Side-chain replacements in a minibinder against a phage tail assembly protein

The target is a phage tail assembly protein from Acetobacteraceae, or possibly one domain of it. Its site is mostly helical, with hydrophobic side chains set among polar and positively charged ones.

Target sequence: MMSQTNAQALPPRATLLDDGTVEYALSRPVTIDGLNESLTVLKFREPTAGDLIDAGATGASGAQGLALLASVTGNKSLLGEKLLRALPARDFLAAQKVVAYFFNDGLPTGQ

The binder is a 69-residue minibinder with two helices, and it starts as: SRRGLTRRELEEMLRDAERYAAALERKHRRVVRDGSSAGDAFRARGILIVLDIYRFVIEQLREAIAASQ

This is the structural model for those sequences.
């Protein structure tokens, strides 16, 4: 079980699971072409160095954040990108908070 | 969403996004100032990527609010 830092907790609707992954419950179901069921949850794994390298390779400001989110949630495919672009704006921003949560690990700053 | 956001909704999102981005900026500065390991560099890079998308969205929210006037 990971400790939260003083900078940020997980956003509402996010749950840290025993295996270290996080599930984020969408504010409403999302349906896209090629998906037979509505999506109600995004599942996040811990980011890797490869995820950061791949995101950095896009080069464009803002595009790196989408690429990192896509990698961490397993949505790098064309359908995955459609999913991420279809998220309610509030859910997209909350999902980015989940990604940032993983970068708070173990840092002892109190400022 | 399928409908456009109201001005009030845009303003609420902007305030939340600005508050969160400010918190991330402080954390990034602390990690850069105090960090010395490869793990610290990894964390600083990840924070910056999230911060960059927040800055982008903040500008989009500001533009949308200005257009709604």

Nothing here has been measured; all structures and outcomes are computed predictions. Each variant is made from the current lead and compared with it, beginning with the starting design. Residues belong to the binder unless marked as the target's.

Variant 1. A23 in helix 1 grazes target A7, and I47 in helix 2 grazes target F103. Do A23Q and I47L weaken or strengthen the predicted grip?

Prediction: Neither, the modelled grip is essentially unchanged, and the lead stays. L47 rests against target F103, Q23 finds no steady partner, and R45 loses its hydrogen bond to target Q64. The added hydrophobic contact brings no net benefit in this combination.

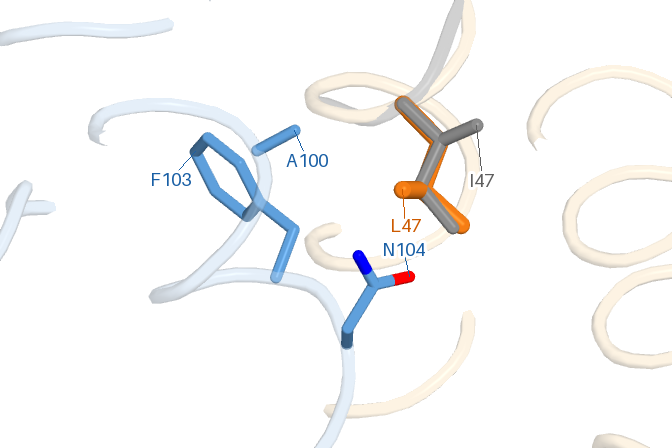
I47L beside target A100, F103 and N104, with the old side chain gray, the new one orange and target residues blue. Each close-up shows one of several predicted models, with close polar atoms joined by dashes; the text counts only contacts that most of the models share.

Variant 2. A23 lightly touches target A7, while K27 lies against target N104 and hydrogen-bonds to it. Would A23V with K27N be expected to mature affinity?

Prediction: No, computed affinity stays flat, and neither is kept. The pose shifts, with N27 retaining the hydrogen bond and reaching target L107, and V23 making no lasting contact. An amide apparently can stand in for lysine here.

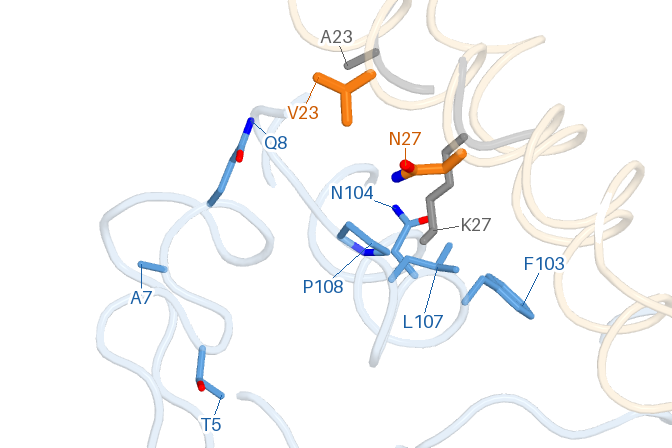
K27N and A23V with target A7, N104 and L107.

Variant 3. R30 has no steady target contact, and G46 in helix 2 just brushes target L52 and F103. Evaluate R30T with G46V: a better, worse or equivalent predicted binder?

Prediction: A far worse binder in the model, so the pair is dropped. V46 presses on target L52 and F103, while I49, V50 and I53 lose contact with target Q64, V99 and G62, respectively. Valine may wedge the helix away where glycine allows a close approach, although its effect is not separated from that of R30T.

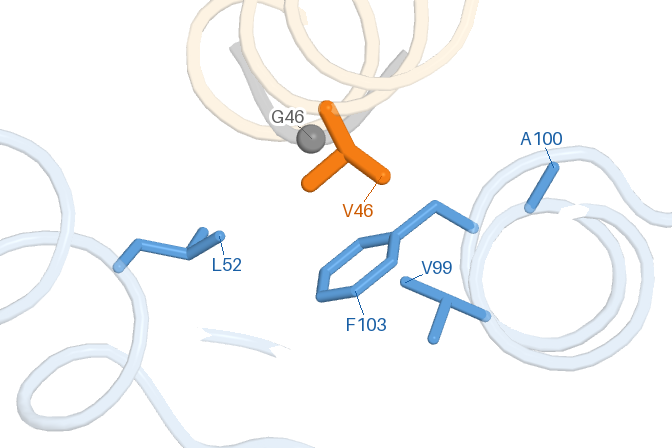
G46V with target L52, V99, A100 and F103.

Variant 4. F42 in helix 2 nestles against target T48, A49, L52 and F103. Does F42Y weaken or strengthen the predicted grip?

Prediction: Neither, the computed grip is about the same, and F42 stays. Tyrosine keeps those contacts and hydrogen-bonds to the backbone of target P47, but the pose shifts and R45 loses its bond to target Q64. The shared aromatic ring probably matters more than the hydroxyl.

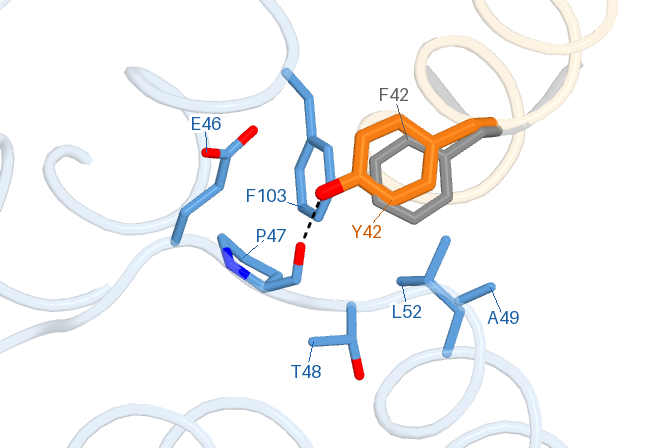
F42Y with target P47, T48, A49, L52 and F103.

Variant 5. R29 has no steady partner. Y54 in helix 2 lies across target L93, Q96 and K97 and hydrogen-bonds to that leucine's backbone. Would R29E with Y54F be predicted to mature affinity?

Prediction: No, modelled affinity stays level, and the lead is unchanged. E29 remains unengaged, and F54 keeps the packing without the hydrogen bond, which suggests that this hydroxyl is dispensable.

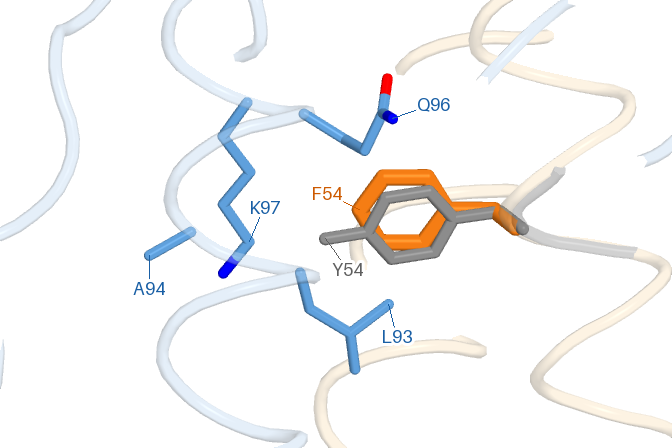
Y54F with target L93, Q96 and K97.

Variant 6. R30 makes no lasting contact, F42 covers target T48, A49, L52 and F103, and R43 leans on target F103. Evaluate R30A, F42D and R43M together: is predicted binding better, worse or equivalent?

Prediction: Far worse computed binding, and all are discarded. In a shifted pose, D42 retains only target L52, while M43 still meets target F103. Trading a large ring for a small charged group on a hydrophobic patch is the likeliest cause, though it is not tested alone.

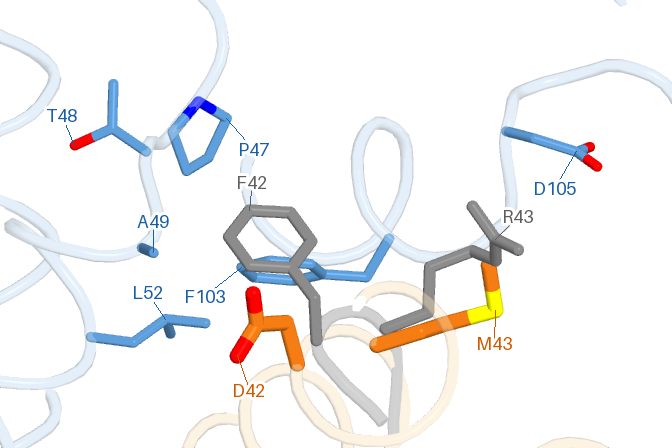
F42D and R43M with target T48, A49, L52 and F103.

Variant 7. Y20 in helix 1 rests on target K97, R33 has no steady partner, and I53 in helix 2 meets target G62, F92 and Q96. Do Y20E, R33H and I53T weaken or strengthen the modelled grip?

Prediction: Neither, the predicted grip hardly differs, and the lead stands. E20 forms a salt bridge with target K97 as D16 loses its own, so one acid may be substituting for another. T53 fits against target G65, F92 and Q96.

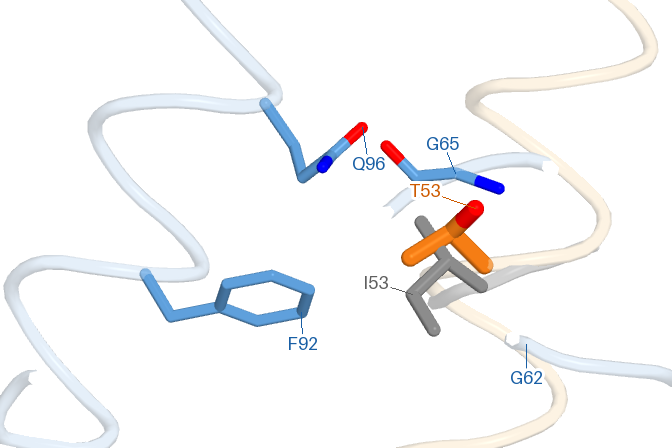
I53T with target G62, G65, F92 and Q96.

Variant 8. In helix 1, E9 grazes target R90, D16 forms a salt bridge with target K97, and R33 is unengaged. Would E9N, D16T and R33E be expected to mature affinity?

Prediction: No, they sharply erode predicted affinity and are dropped. No reliable pose emerges, so contacts cannot explain the loss. Removing acids near two positive target residues, with no substitute partner for target K97, is a plausible contributor.

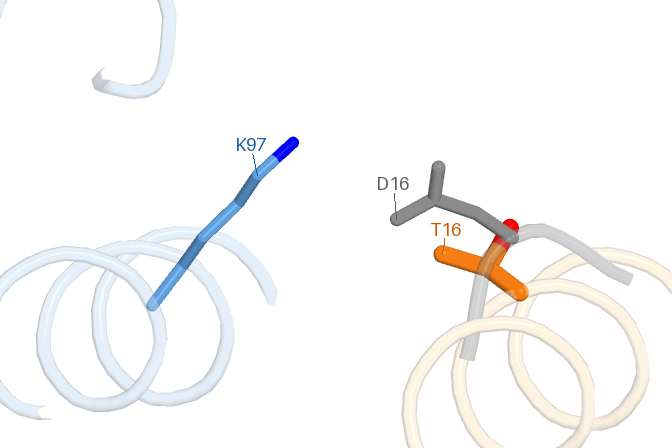
D16T with target K97.

Variant 9. I49 in helix 2 sits against target Q64 and L68. Evaluate I49K: a better, worse or equivalent predicted binder?

Prediction: A better binder in the model, and it becomes the current lead. K49 lies along target L52 and hydrogen-bonds to target Q64, taking over both roles from R45. F56 gains target S61 and G62, while I53 leaves the latter. Lysine probably suits this border by offering both a hydrocarbon stem and a polar tip.

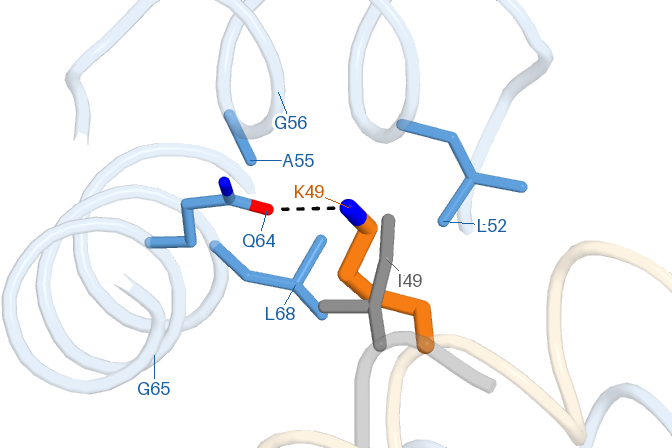
I49K with target L52, Q64 and L68.

Variant 10. In the current lead, K27 brushes target N104, R43 meets target F103 and D105, and Y54 spans target L93, Q96 and K97. Do K27Y, R43L and Y54V weaken or strengthen the predicted grip?

Prediction: They greatly weaken the modelled grip, and none is kept. Y27 hydrogen-bonds to target N104 and L43 retains target F103, but V54 reaches only target L93, without the backbone hydrogen bond, and V57 loses that leucine. Since F54 is tolerated, loss of the ring is a reasonable suspect among these replacements.

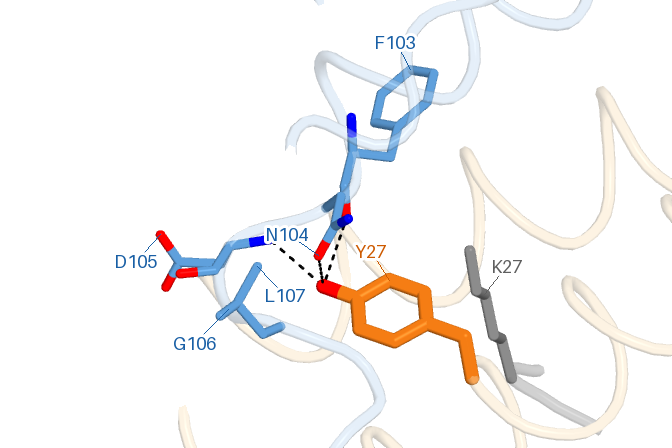
K27Y with target F103, N104 and L107.

Variant 11. I53 now contacts target G65, F92 and Q96. Would I53T alone be predicted to mature affinity?

Prediction: No, computed affinity stays flat, and the lead is unchanged. Threonine keeps the same partners, while K49 gains target L68 and F56 loses target S61. Threonine branches near the backbone as isoleucine does, which may preserve the fit.

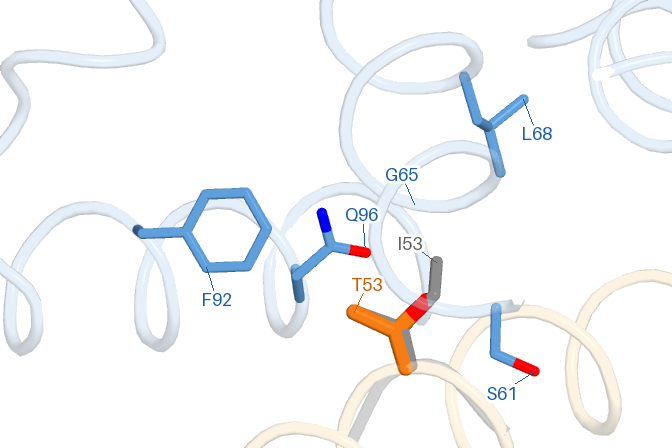
I53T with target G65, L68, F92 and Q96.

Variant 12. R43 lies against target F103 and D105, and I53 against target G65, F92 and Q96. Evaluate R43V with I53H: is predicted binding better, worse or equivalent?

Prediction: Far worse modelled binding, and the pair is set aside. There is no dependable pose from which to read contacts. Histidine may be too wide for the space beside target G65, or valine too short to cover target F103.

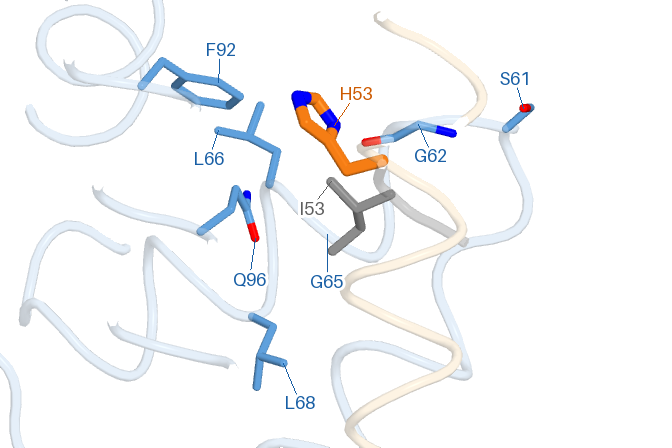
I53H with target G62, G65, F92 and Q96.

Variant 13. R2 in the opening loop has no steady partner, M13 in helix 1 rests on target A89 and R90, and F56 in helix 2 covers target S61 and G62. Do R2D, M13Q and F56T weaken or strengthen the computed grip?

Prediction: They weaken the predicted grip and are dropped. D2 forms a salt bridge with target R28, but Q13 and T56 only skim the former partners. Thinner packing at these positions probably outweighs the new charge pair.

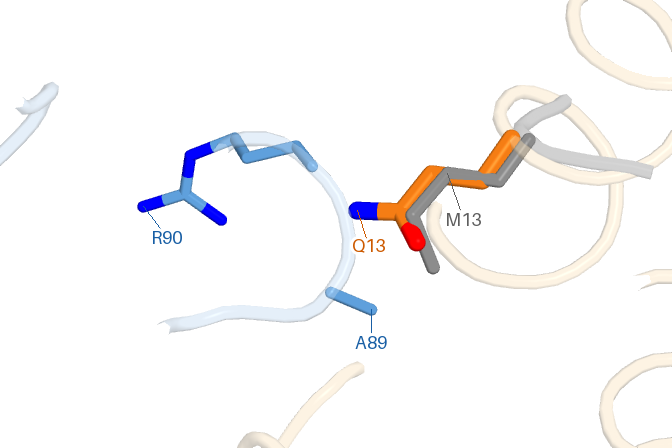
M13Q with target A89 and R90.

Variant 14. L24 in helix 1 only grazes target A100, as R45 in helix 2 does target L52. Would L24A with R45K be expected to mature affinity?

Prediction: No, computed affinity erodes severely, and the lead stays. No trustworthy pose results, and such faint original contacts do not explain the loss. L24 might help hold the binder's helices together, but that is conjecture.

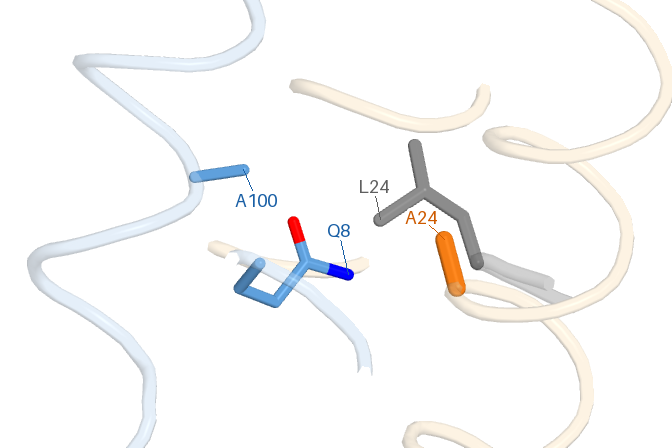
L24A with target Q8 and A100.

Variant 15. R3 in the opening loop is unengaged, K49 touches target L52 and hydrogen-bonds to target Q64, and I53 meets target G65, F92 and Q96. Evaluate R3D, K49I and I53T: a better, worse or equivalent predicted binder?

Prediction: A better binder in the model, and all three enter the current lead. I49 returns to target Q64 and L68, R45 regains target L52, and F42 adds target P47. T53 keeps the same partners, and D3 has no steady one. Because I49K helps in variant 9 and I53T alone is neutral, the gain may depend on the combination or on the charge reversal at position 3; the contacts do not settle it.

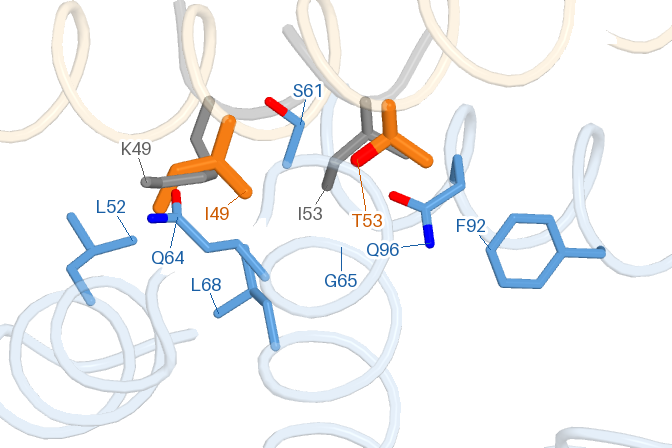
I53T and K49I with target Q64, G65, L68, F92 and Q96.

Variant 16. R2 has no lasting contact, and M13 lies on target A89 and R90. Do R2M and M13I weaken or strengthen the predicted grip?

Prediction: They strengthen the modelled grip, and both are carried forward. M2 brushes target A89, I13 rests on target R90, and S1 gains backbone-to-backbone hydrogen bonds with target L87 and A89. Anchoring the binder's N-terminus may explain the gain, though neither replacement can be credited alone.

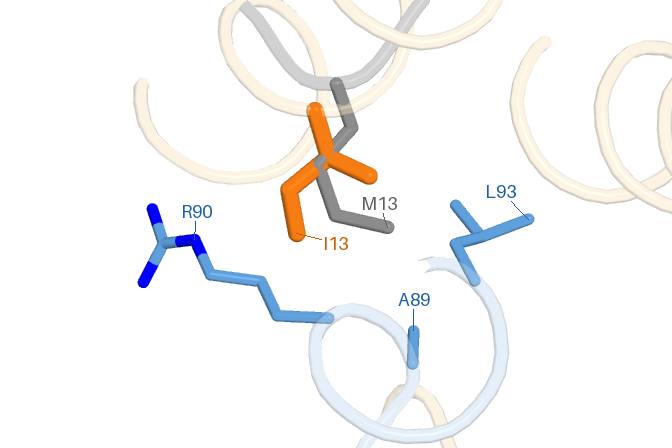
M13I with target A89, R90 and L93.

Variant 17. E12 in helix 1 forms a salt bridge with target R90. Would E12D be expected to mature affinity?

Prediction: No, predicted affinity stays flat, and E12 remains. The shorter aspartate scarcely reaches target R90, while D52 picks up target S61. This bridge seems to contribute little, or its loss is offset.

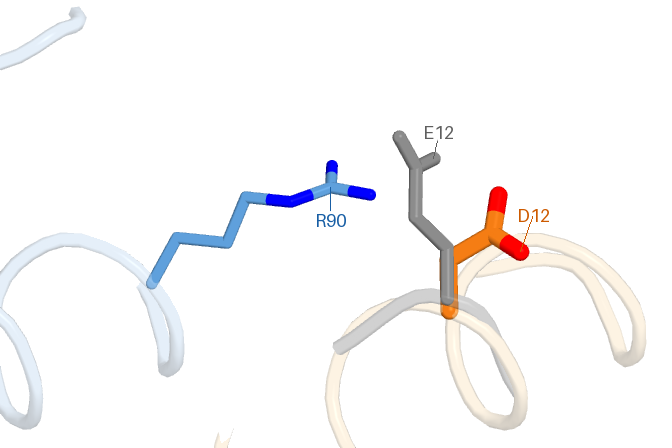
E12D with target R90.

Variant 18. R45 leans on target L52. Evaluate R45M: is predicted binding better, worse or equivalent?

Prediction: Equivalent computed binding, and R45 is retained. Methionine makes the same contact, suggesting that arginine serves here mainly through its hydrocarbon stem.

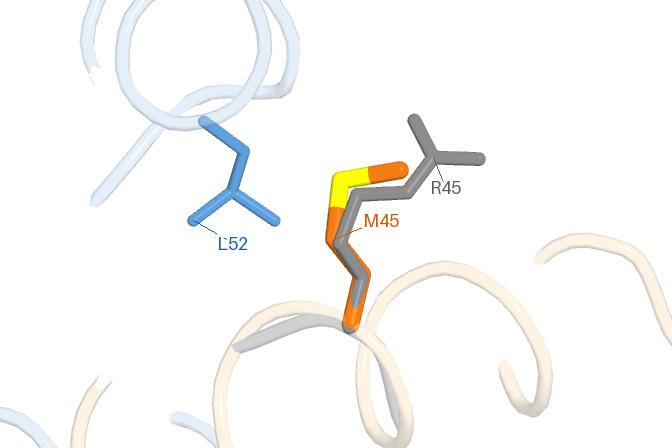
R45M with target L52.

The best design overall is variant 16, which differs from the start by R2M, R3D, M13I and I53T. It is predicted to bind far better than the start, and its interface is modelled with confidence.

Final sequence: SMDGLTRRELEEILRDAERYAAALERKHRRVVRDGSSAGDAFRARGILIVLDTYRFVIEQLREAIAASQ

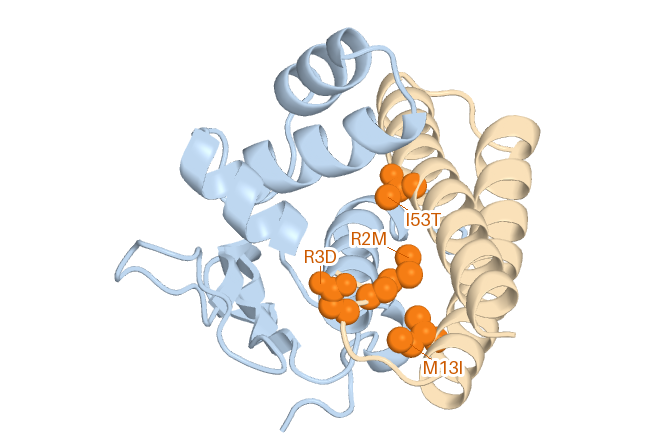
The whole final complex, with the target pale blue, the binder pale orange and side chains that differ from the start as orange spheres.

The predictions favor an interface carried by helix 2, with an aromatic ring at 42 against target L52 and F103 and another at 54 across target L93, Q96 and K97. Phenylalanine or tyrosine serves at either. Around them, the favored design has glycine at 46, valines at 50 and 57, a compact branched residue at 53 and phenylalanine at 56. Position 45 accepts arginine or methionine, and 49 takes isoleucine or lysine depending on context.

Elsewhere, the predictions favor a hydrophobic residue at 13, an acid within reach of target K97, and an N-terminus that pairs with the backbone of target L87 and A89. They disfavor variants that remove either anchoring ring, add bulk at 46, put small or polar residues at 13 and 56, or strip the acids from 9 and 16, along with the pairs R43V with I53H and L24A with R45K. Each of these cautions comes from replacements made together, so blame on any single position remains an inference.